Minibinder design against a mycobacterial PUA domain-containing protein

Target, a PUA domain-containing protein from a Mycobacterium species (possibly one domain of it): MRYAAEAAGSLTLDEGAVRAVVAQRRSLLAAGITTISGRFYAGDVVELRGPDATMVARGVVAYDATELATMMGRSTTDLPGELRRPAVHADDLVAVQPAK

Starting binder: SLIREKREKAERIILAIEIYLQKASERAINATKANLKKLEAALQDLIKVAGEENYYVIKFKKMIPEFKAQLEEKIKEYEAKKAANQ

Predicted complex (target, then binder):
Amino acid sequence: MRYAAEAAGSLTLDEGAVRAVVAQRRSLLAAGITTISGRFYAGDVVELRGPDATMVARGVVAYDATELATMMGRSTTDLPGELRRPAVHADDLVAVQPAK
Amino acid sequence: SLIREKREKAERIILAIEIYLQKASERAINATKANLKKLEAALQDLIKVAGEENYYVIKFKKMIPEFKAQLEEKIKEYEAKKAANQ
């Protein structure tokens, strides 16, 4: 049974990150985020959107919105060690299933 | 309002549980267990401000055993996958 509630915010992904998350079932890295919207904290559910604003997945973020804002677009090797975890772990997200 | 804040906290935990319950991995099972404990605590906080008769209190109380049943199904699924890989 699904409870209807709004997600805390959204992350817009570049095309490579969409493919990694949806097709390859990989974790979302901060480098793949192009836009952050909303106020959220680590452990909140956010929408993951492609460049055309289409929701492609929902997931639980590992960082607050403010932390992610400092990380987005940066390579993992350019981040302090405490910020090198994925933005959304692969096990913490579900891709949107197309209707049949 | 304080009631809205407590309700919204519980709702965010519910959304996370629904994500984790899509997976039968050890990580997702442990996250579901942890978030169920958080939901139970958030529900008690909501009861304190809204009372036992509040619509959302009643609704969330019913959801907890449903989530626990779904968790048991995922645990069985995980255990079956583990046994198959021996």
């Amino acid at each position: 049974m699904r409870y209807a509630a709004e997600a805390a915010g959204s992350l817009t992904l570049d095309e490579g990150a969409v493919r990694a998350v949806v097709a390859q079932r990989r974790s979302l890295l901060a480098a793949g985020i192009t836009t952050i919207s909303g106020r959220f904290y680590a452990g909140d559910v956010v929408e993951l959107r492609g460049p055309d604003a289409t929701m492609v997945a929902r997931g639980v973020v590992a960082y607050d919105a403010t932390e992610l804002a400092t990380m987005m677009g940066r390579s993992t090797t350019d981040l302090p060690g405490e910020l090198r975890r994925p933005a959304v772990h692969a096990d913490d997200l579900v891709a949107v299933q197309p209707a049949k | 309002s304080l009631i809205r804040e407590k309700r919204e906290k519980a709702e965010r935990i519910i959304l996370a549980i629904e994500i984790y319950l899509q997976k039968a991995s050890e990580r997702a099972i442990n996250a579901t267990k942890a978030n169920l404990k958080k939901l139970e605590a958030a529900l008690q906080d909501l009861i304190k401000v809204a009372g036992e008769e509040n619509y959302y209190v009643i609704k969330f109380k019913k959801m907890i055993p449903e989530f626990k049943a779904q968790l048991e199904e995922k645990i069985k699924e995980y255990e079956a996958k583990k046994a198959a890989n021996q």

The site on the target combined a largely nonpolar strand surface (V45, G59, V60, L93 and V94, bordered by D44 and R58) with two loop regions, the N-terminal stretch around Y3 and the segment from H89 to D92. The binder laid its first helix across the strands, met the H89 loop with the start of its second helix, and reached Y3 with its first and third. All structures and binding effects described here were computed, and none was measured. Each candidate was compared with the baseline, the best design up to that point.

The first candidate, L15A+K59W, was predicted to bind worse than the starting design. In the first helix, L15 had rested on target A5 and V45, whereas alanine kept only V45. In the third, K59 had lain against target Y3, and the bulkier tryptophan merely grazed M1 and Y3. Binder E18 also lost target R2, so looser packing along the target's N-terminus was a plausible cause.

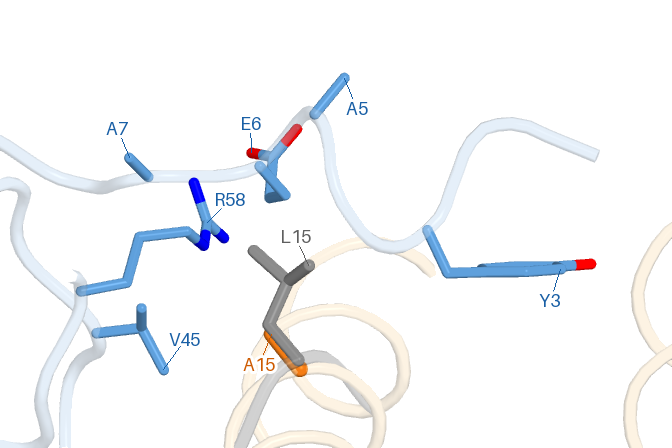
L15A near target A5 and V45, with the old side chain gray, the new one orange and target residues blue. Here and below, any dashes link polar atoms that lie close in one sampled model; a bond that most other predictions lack is treated as absent in the text.

L15A+S25T also ranked lower. Alanine again gave up target A5. S25, in the loop after the first helix, had hydrogen-bonded to target D91, but threonine hardly reached it despite keeping a hydroxyl. Binder E11 lost target A5 and binder F60 lost target Y3 as well.

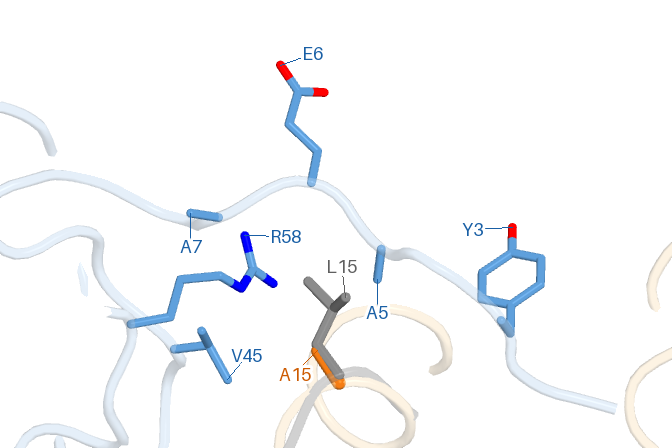
L15A with target Y3, A5, V45 and R58.

For E11F+E18D, both in the first helix, predicted affinity was lower. Phenylalanine still touched target Y3 but could not reproduce the hydrogen bond of E11, and it lost A5. The shorter aspartate traded the packing of E18 on target R2 and Y3, and its hydrogen bond to the Y3 backbone, for a salt bridge with target R58. That new charge pair apparently did not make up for the losses around Y3.

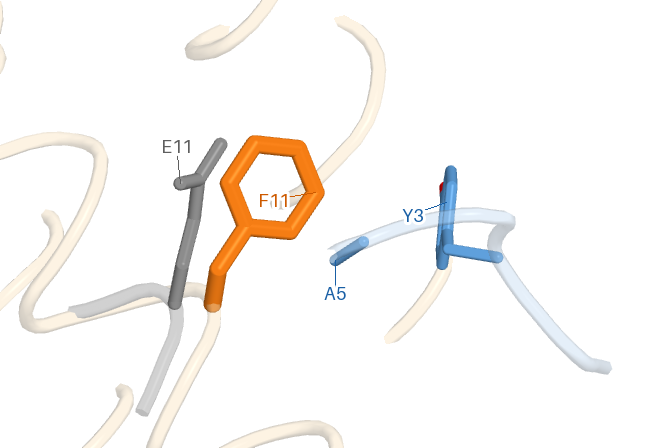
E11F beside target Y3 and A5.

K23E+F60K was predicted to be severely damaging, and no reliable complex emerged. Binder K23, in a loop, had hydrogen-bonded to the backbone of target L93, while F60, in the third helix, had packed against target Y3. Glutamate cannot donate that bond and would bring negative charge near target D91, and lysine would replace an aromatic contact with a flexible, charged one. Either could have been responsible.

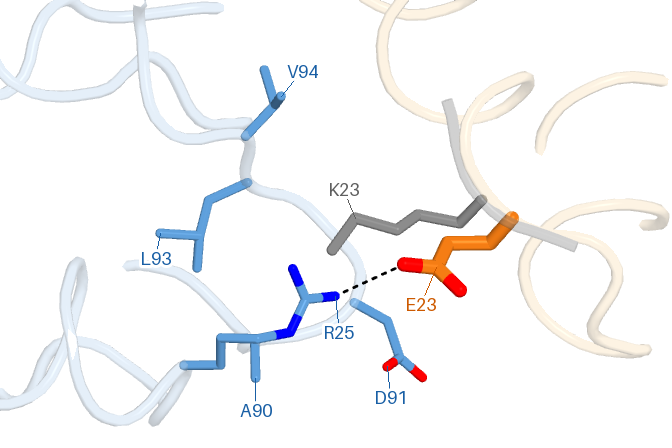
K23E near target D91, L93 and V94.

L15P+E18P+R27H ranked far lower, with no dependable binding mode. Proline lacks the backbone NH that a helix needs, so placing it at both positions probably distorted the main binding helix. At the start of the second helix, histidine also replaced an arginine that had hydrogen-bonded to target H89, packed against D91 and formed a salt bridge with D92.

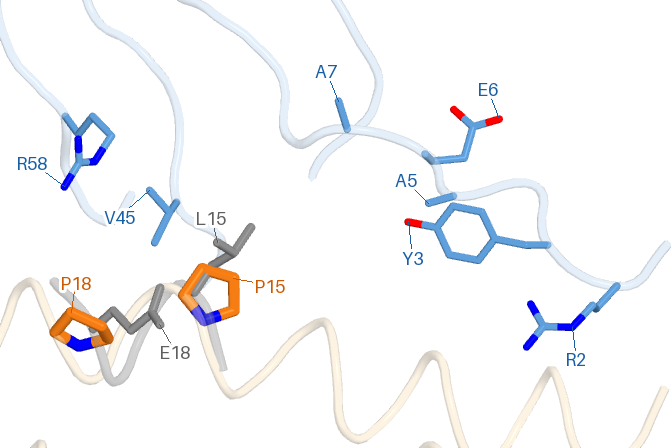
L15P and E18P facing target R2, Y3, A5 and V45.

L15A+I19L was predicted to bind better and became the baseline. I19, in the first helix, had sat on target V45, R58, V60, D92, L93 and V94. Leucine gave up D92 and L93 but reached G59, perhaps because a side chain that branches farther from the backbone fitted over this glycine more closely. Binder Y20 gained a hydrogen bond to target D92 and binder K23 gained packing on V94, although the S25 bond to target D91 and the E18 packing on target Y3 disappeared. A15 kept only target V45. Since L15A had appeared in two lower-ranked candidates, I19L was the likelier source of the gain, but it was never tested alone.

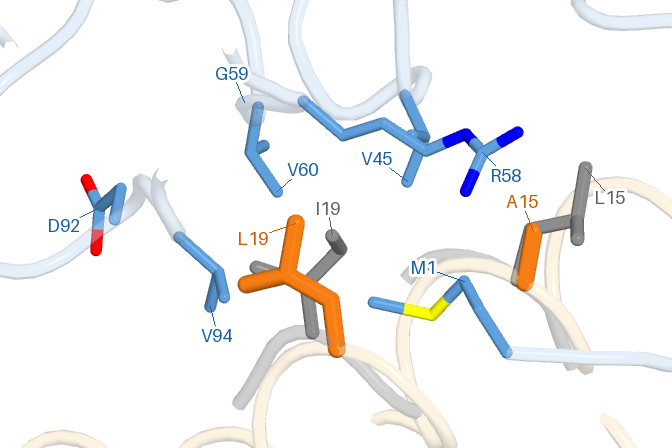
I19L and L15A with target V45, R58, G59, V60 and V94.

For L19E+K59R, predicted affinity was much lower, and the binder could not be placed with confidence. Glutamate would put a charge among the target's valines and near its D92, in place of leucine's nonpolar packing. That seemed a greater liability than the conservative change to arginine beside target Y3, though the two were not separated.

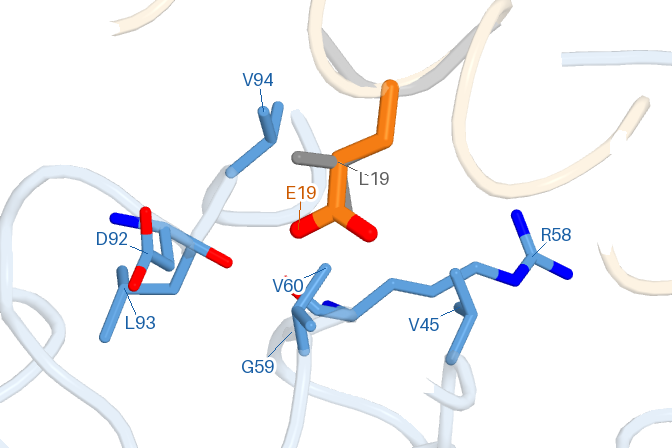
L19E laid onto the earlier design's pose, among target V45, V60, D92 and V94.

T32S+F67Y was computed to be favorable and was carried into the baseline. Position 32, in the second helix, had no persistent target contact before or after. In the third helix, F67 had none either, and tyrosine only brushed target Y3. Binder E18 regained its packing on Y3, but these small changes did not clearly explain the improvement.

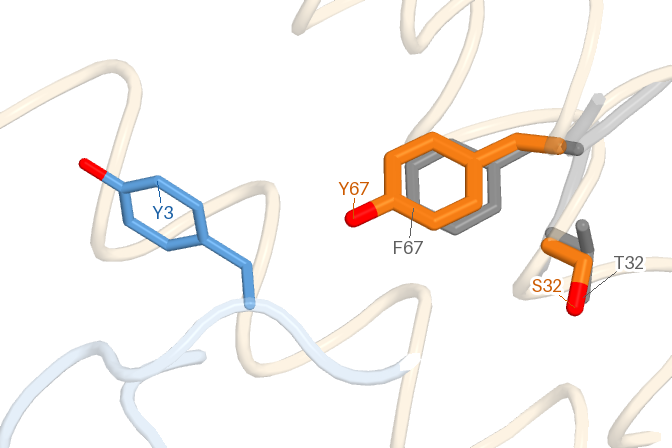
F67Y and T32S, with target Y3.

L19D+R27S was predicted to be highly damaging and yielded no credible pose. Aspartate was short and charged where leucine had covered the target's nonpolar strands, and serine could not replace the salt bridge from R27 to target D92. Together they probably undermined neighboring parts of the interface.

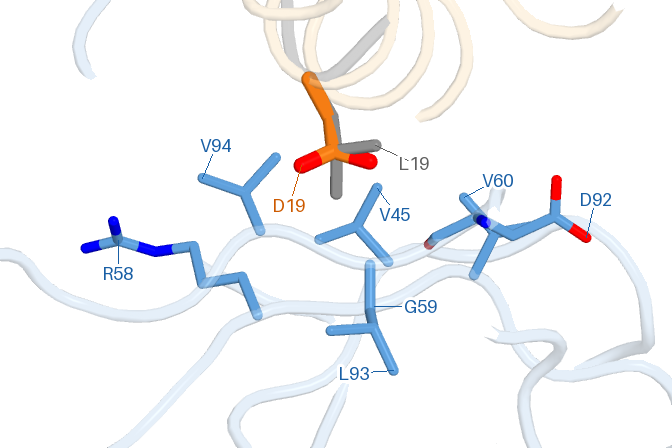
L19D laid onto the earlier design's pose, near target V45, V60 and D92.

E11L+R12T+Y20H ranked far below the baseline, again without a reliable complex. Each mutation altered a polar contact on the first helix: the E11 hydrogen bond to target Y3, the R12 salt bridge with target D44, and the Y20 hydrogen bond to target D92. Histidine also offered less surface than tyrosine for packing on target V60. Their separate costs remained unknown.

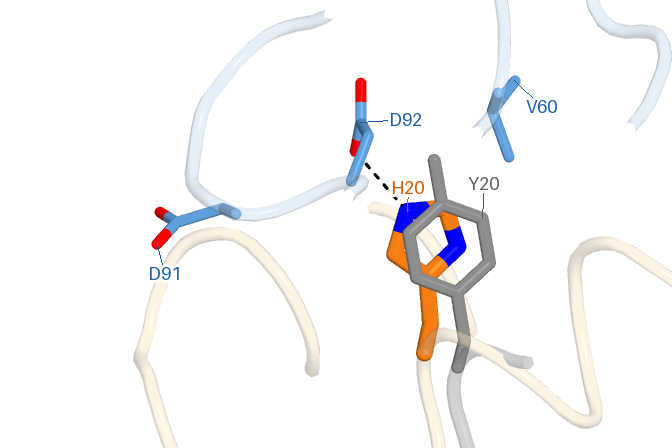
Y20H beside target V60, D91 and D92.

R27H+K59E was computed to be strongly unfavorable, and its placement was uncertain. Histidine, shorter than arginine and mostly neutral, was unlikely to preserve the charge pair with target D92. Glutamate also reversed the charge of the side chain lying against target Y3, which may have added to the loss.

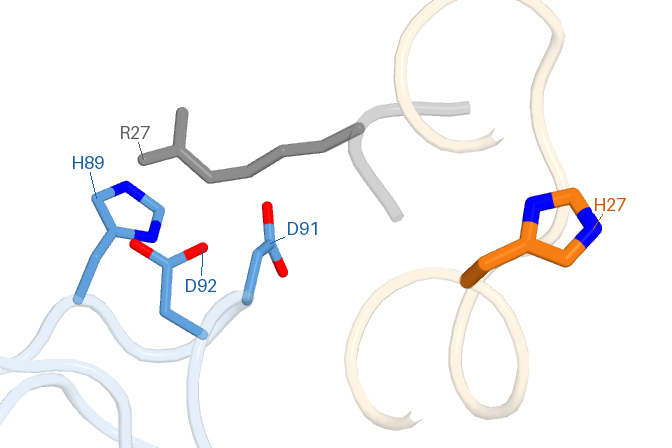
R27H laid onto the earlier design's pose, with target H89, D91 and D92.

K23E+R27M was predicted to bind far worse, with no trustworthy pose. K23 had packed on target D91 and V94 and bonded to the L93 backbone, while R27 had paired with target D92. Methionine offered length without charge, and glutamate would face an already acidic loop. The result was consistent with a preference for positive charge at this end of the site.

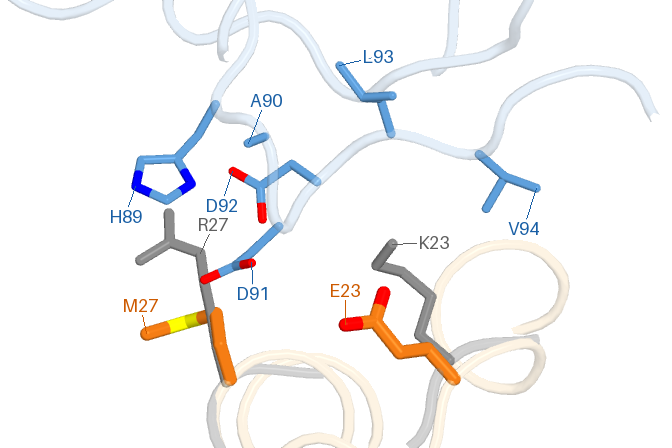
R27M and K23E laid onto the earlier design's pose, along target H89 to V94.

A34K+M63L+Q70L ranked higher and became the new baseline. Position 34, in the second helix, stayed without a lasting target contact. In the third helix, M63 had packed on target Y3, and leucine reached both R2 and Y3. Q70 had only skimmed target M1, whereas L70 rested on R2. Binder E66 gained a salt bridge with R2, and binder E18 added packing on M1 and a hydrogen bond to the R2 backbone. The leucines plausibly supported the arginine's aliphatic stem while glutamate met its charged tip, although no single mutation could be credited.

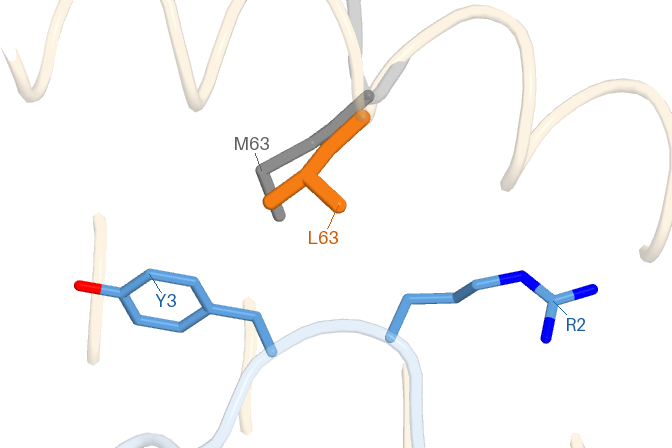
M63L against target R2 and Y3.

With L19F+K59Y+F60W, predicted affinity was far lower. Phenylalanine kept the contacts of L19 and added target L93, and Y59 touched target M1 as well as Y3, but W60 scarcely reached the Y3 that F60 had packed against. Binder R12 picked up target Y41, while A15 lost target V45 and E18 lost target M1 and the R2 backbone. The larger rings may have propped the helices away from a close fit.

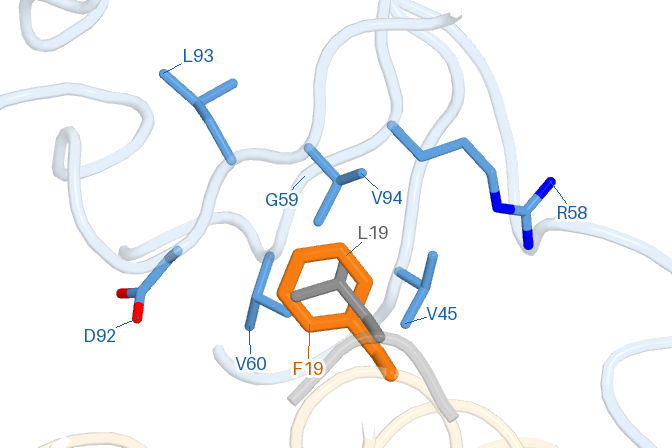
L19F over target V45, G59, V60, L93 and V94.

E11P+F60L was predicted to bind worse. Both new side chains still touched target Y3, but proline lost the hydrogen bond that E11 had made to it, instead packing on target E6 and making a backbone hydrogen bond there. Binder R12 gained target A8 and the R39 backbone, and binder I14 gained target A5. E18, however, lost target M1 and its bonds to the R2 and Y3 backbone, which may have outweighed those additions.

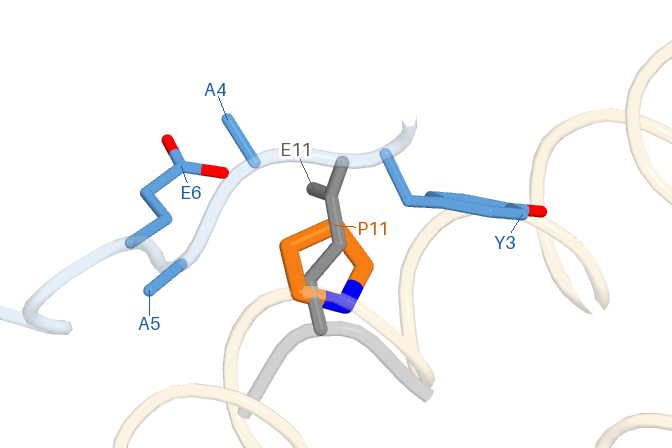
E11P alongside target Y3, A4, A5 and E6.

Y20F+R27Q+Y67S ranked much lower, and the binder shifted on the target. Phenylalanine kept target V60 and D92 and added V94, but lacked the hydroxyl for bonding to D92. Glutamine bonded to the backbone of target D91, giving up the H89 packing and D92 salt bridge of R27. Serine lost the contact that Y67 had by then formed with target R2. Losing both polar links to D92 may have let the binder slide, since its E11 hydrogen bond, R12 salt bridge and I14 packing also disappeared.

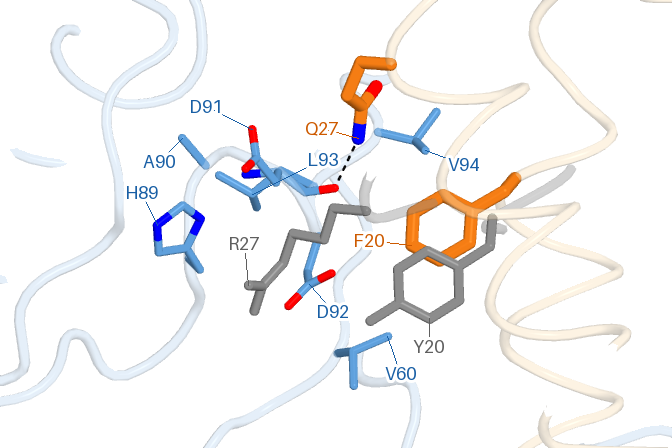
Y20F and R27Q near target V60, H89, D91 and D92.

L19Y+E66D was computed to be very unfavorable, leaving no convincing complex. Tyrosine would bring a large ring and a hydroxyl onto the strand surface that leucine had covered. Aspartate kept the charge of E66 but may have been too short for the salt bridge with target R2.

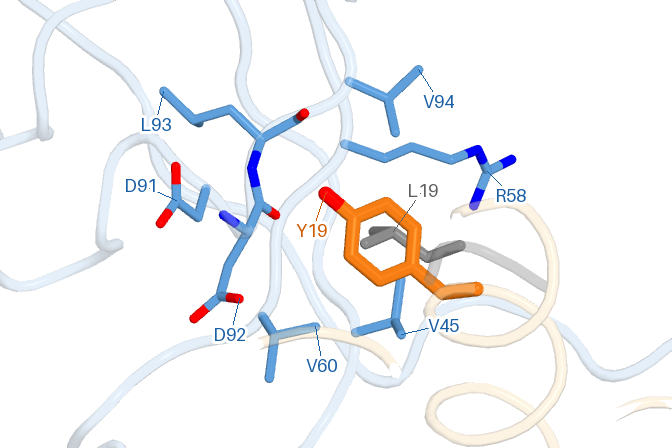
L19Y with target V45, R58, V60, D92 and V94.

The best design carried L15A+I19L+T32S+A34K+M63L+F67Y+Q70L. It ranked far higher than the starting binder, and its interface was predicted with confidence.

Final binder: SLIREKREKAERIIAAIELYLQKASERAINASKKNLKKLEAALQDLIKVAGEENYYVIKFKKLIPEYKALLEEKIKEYEAKKAANQ

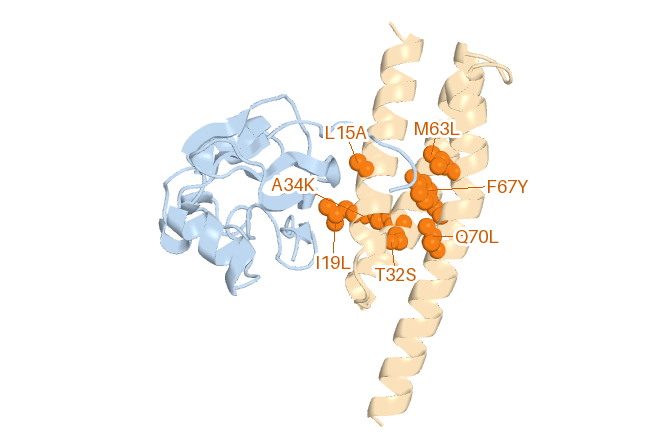
The final complex, with the target pale blue, the binder pale orange and side chains that differ from the start as orange spheres.

The predictions favored a medium-sized aliphatic side chain at binder position 19, with leucine covering target V45, G59, V60 and V94 and alanine accommodated nearby at 15. At the target's acidic loop, they favored hydrogen-bond donors and positive charge: binder Y20 and R27 for D92, and K23 for the L93 backbone. Binder R12 supplied a further charge pair with target D44.

At the target's N-terminus, the favored arrangement used binder E11 to bond to the Y3 side chain and E18 to bond to the R2 and Y3 backbone. Binder I14, K59, F60 and L63 surrounded Y3, while L63, Y67 and L70 packed against R2 and E66 paired with its charge.

The predictions argued against acidic or aromatic residues at binder position 19, glutamate at 23, replacing R27, larger rings at 59 and 60, and proline in the first helix. Because every candidate combined mutations, these preferences were inferences, best supported at positions 19 and 27, where several different replacements pointed the same way.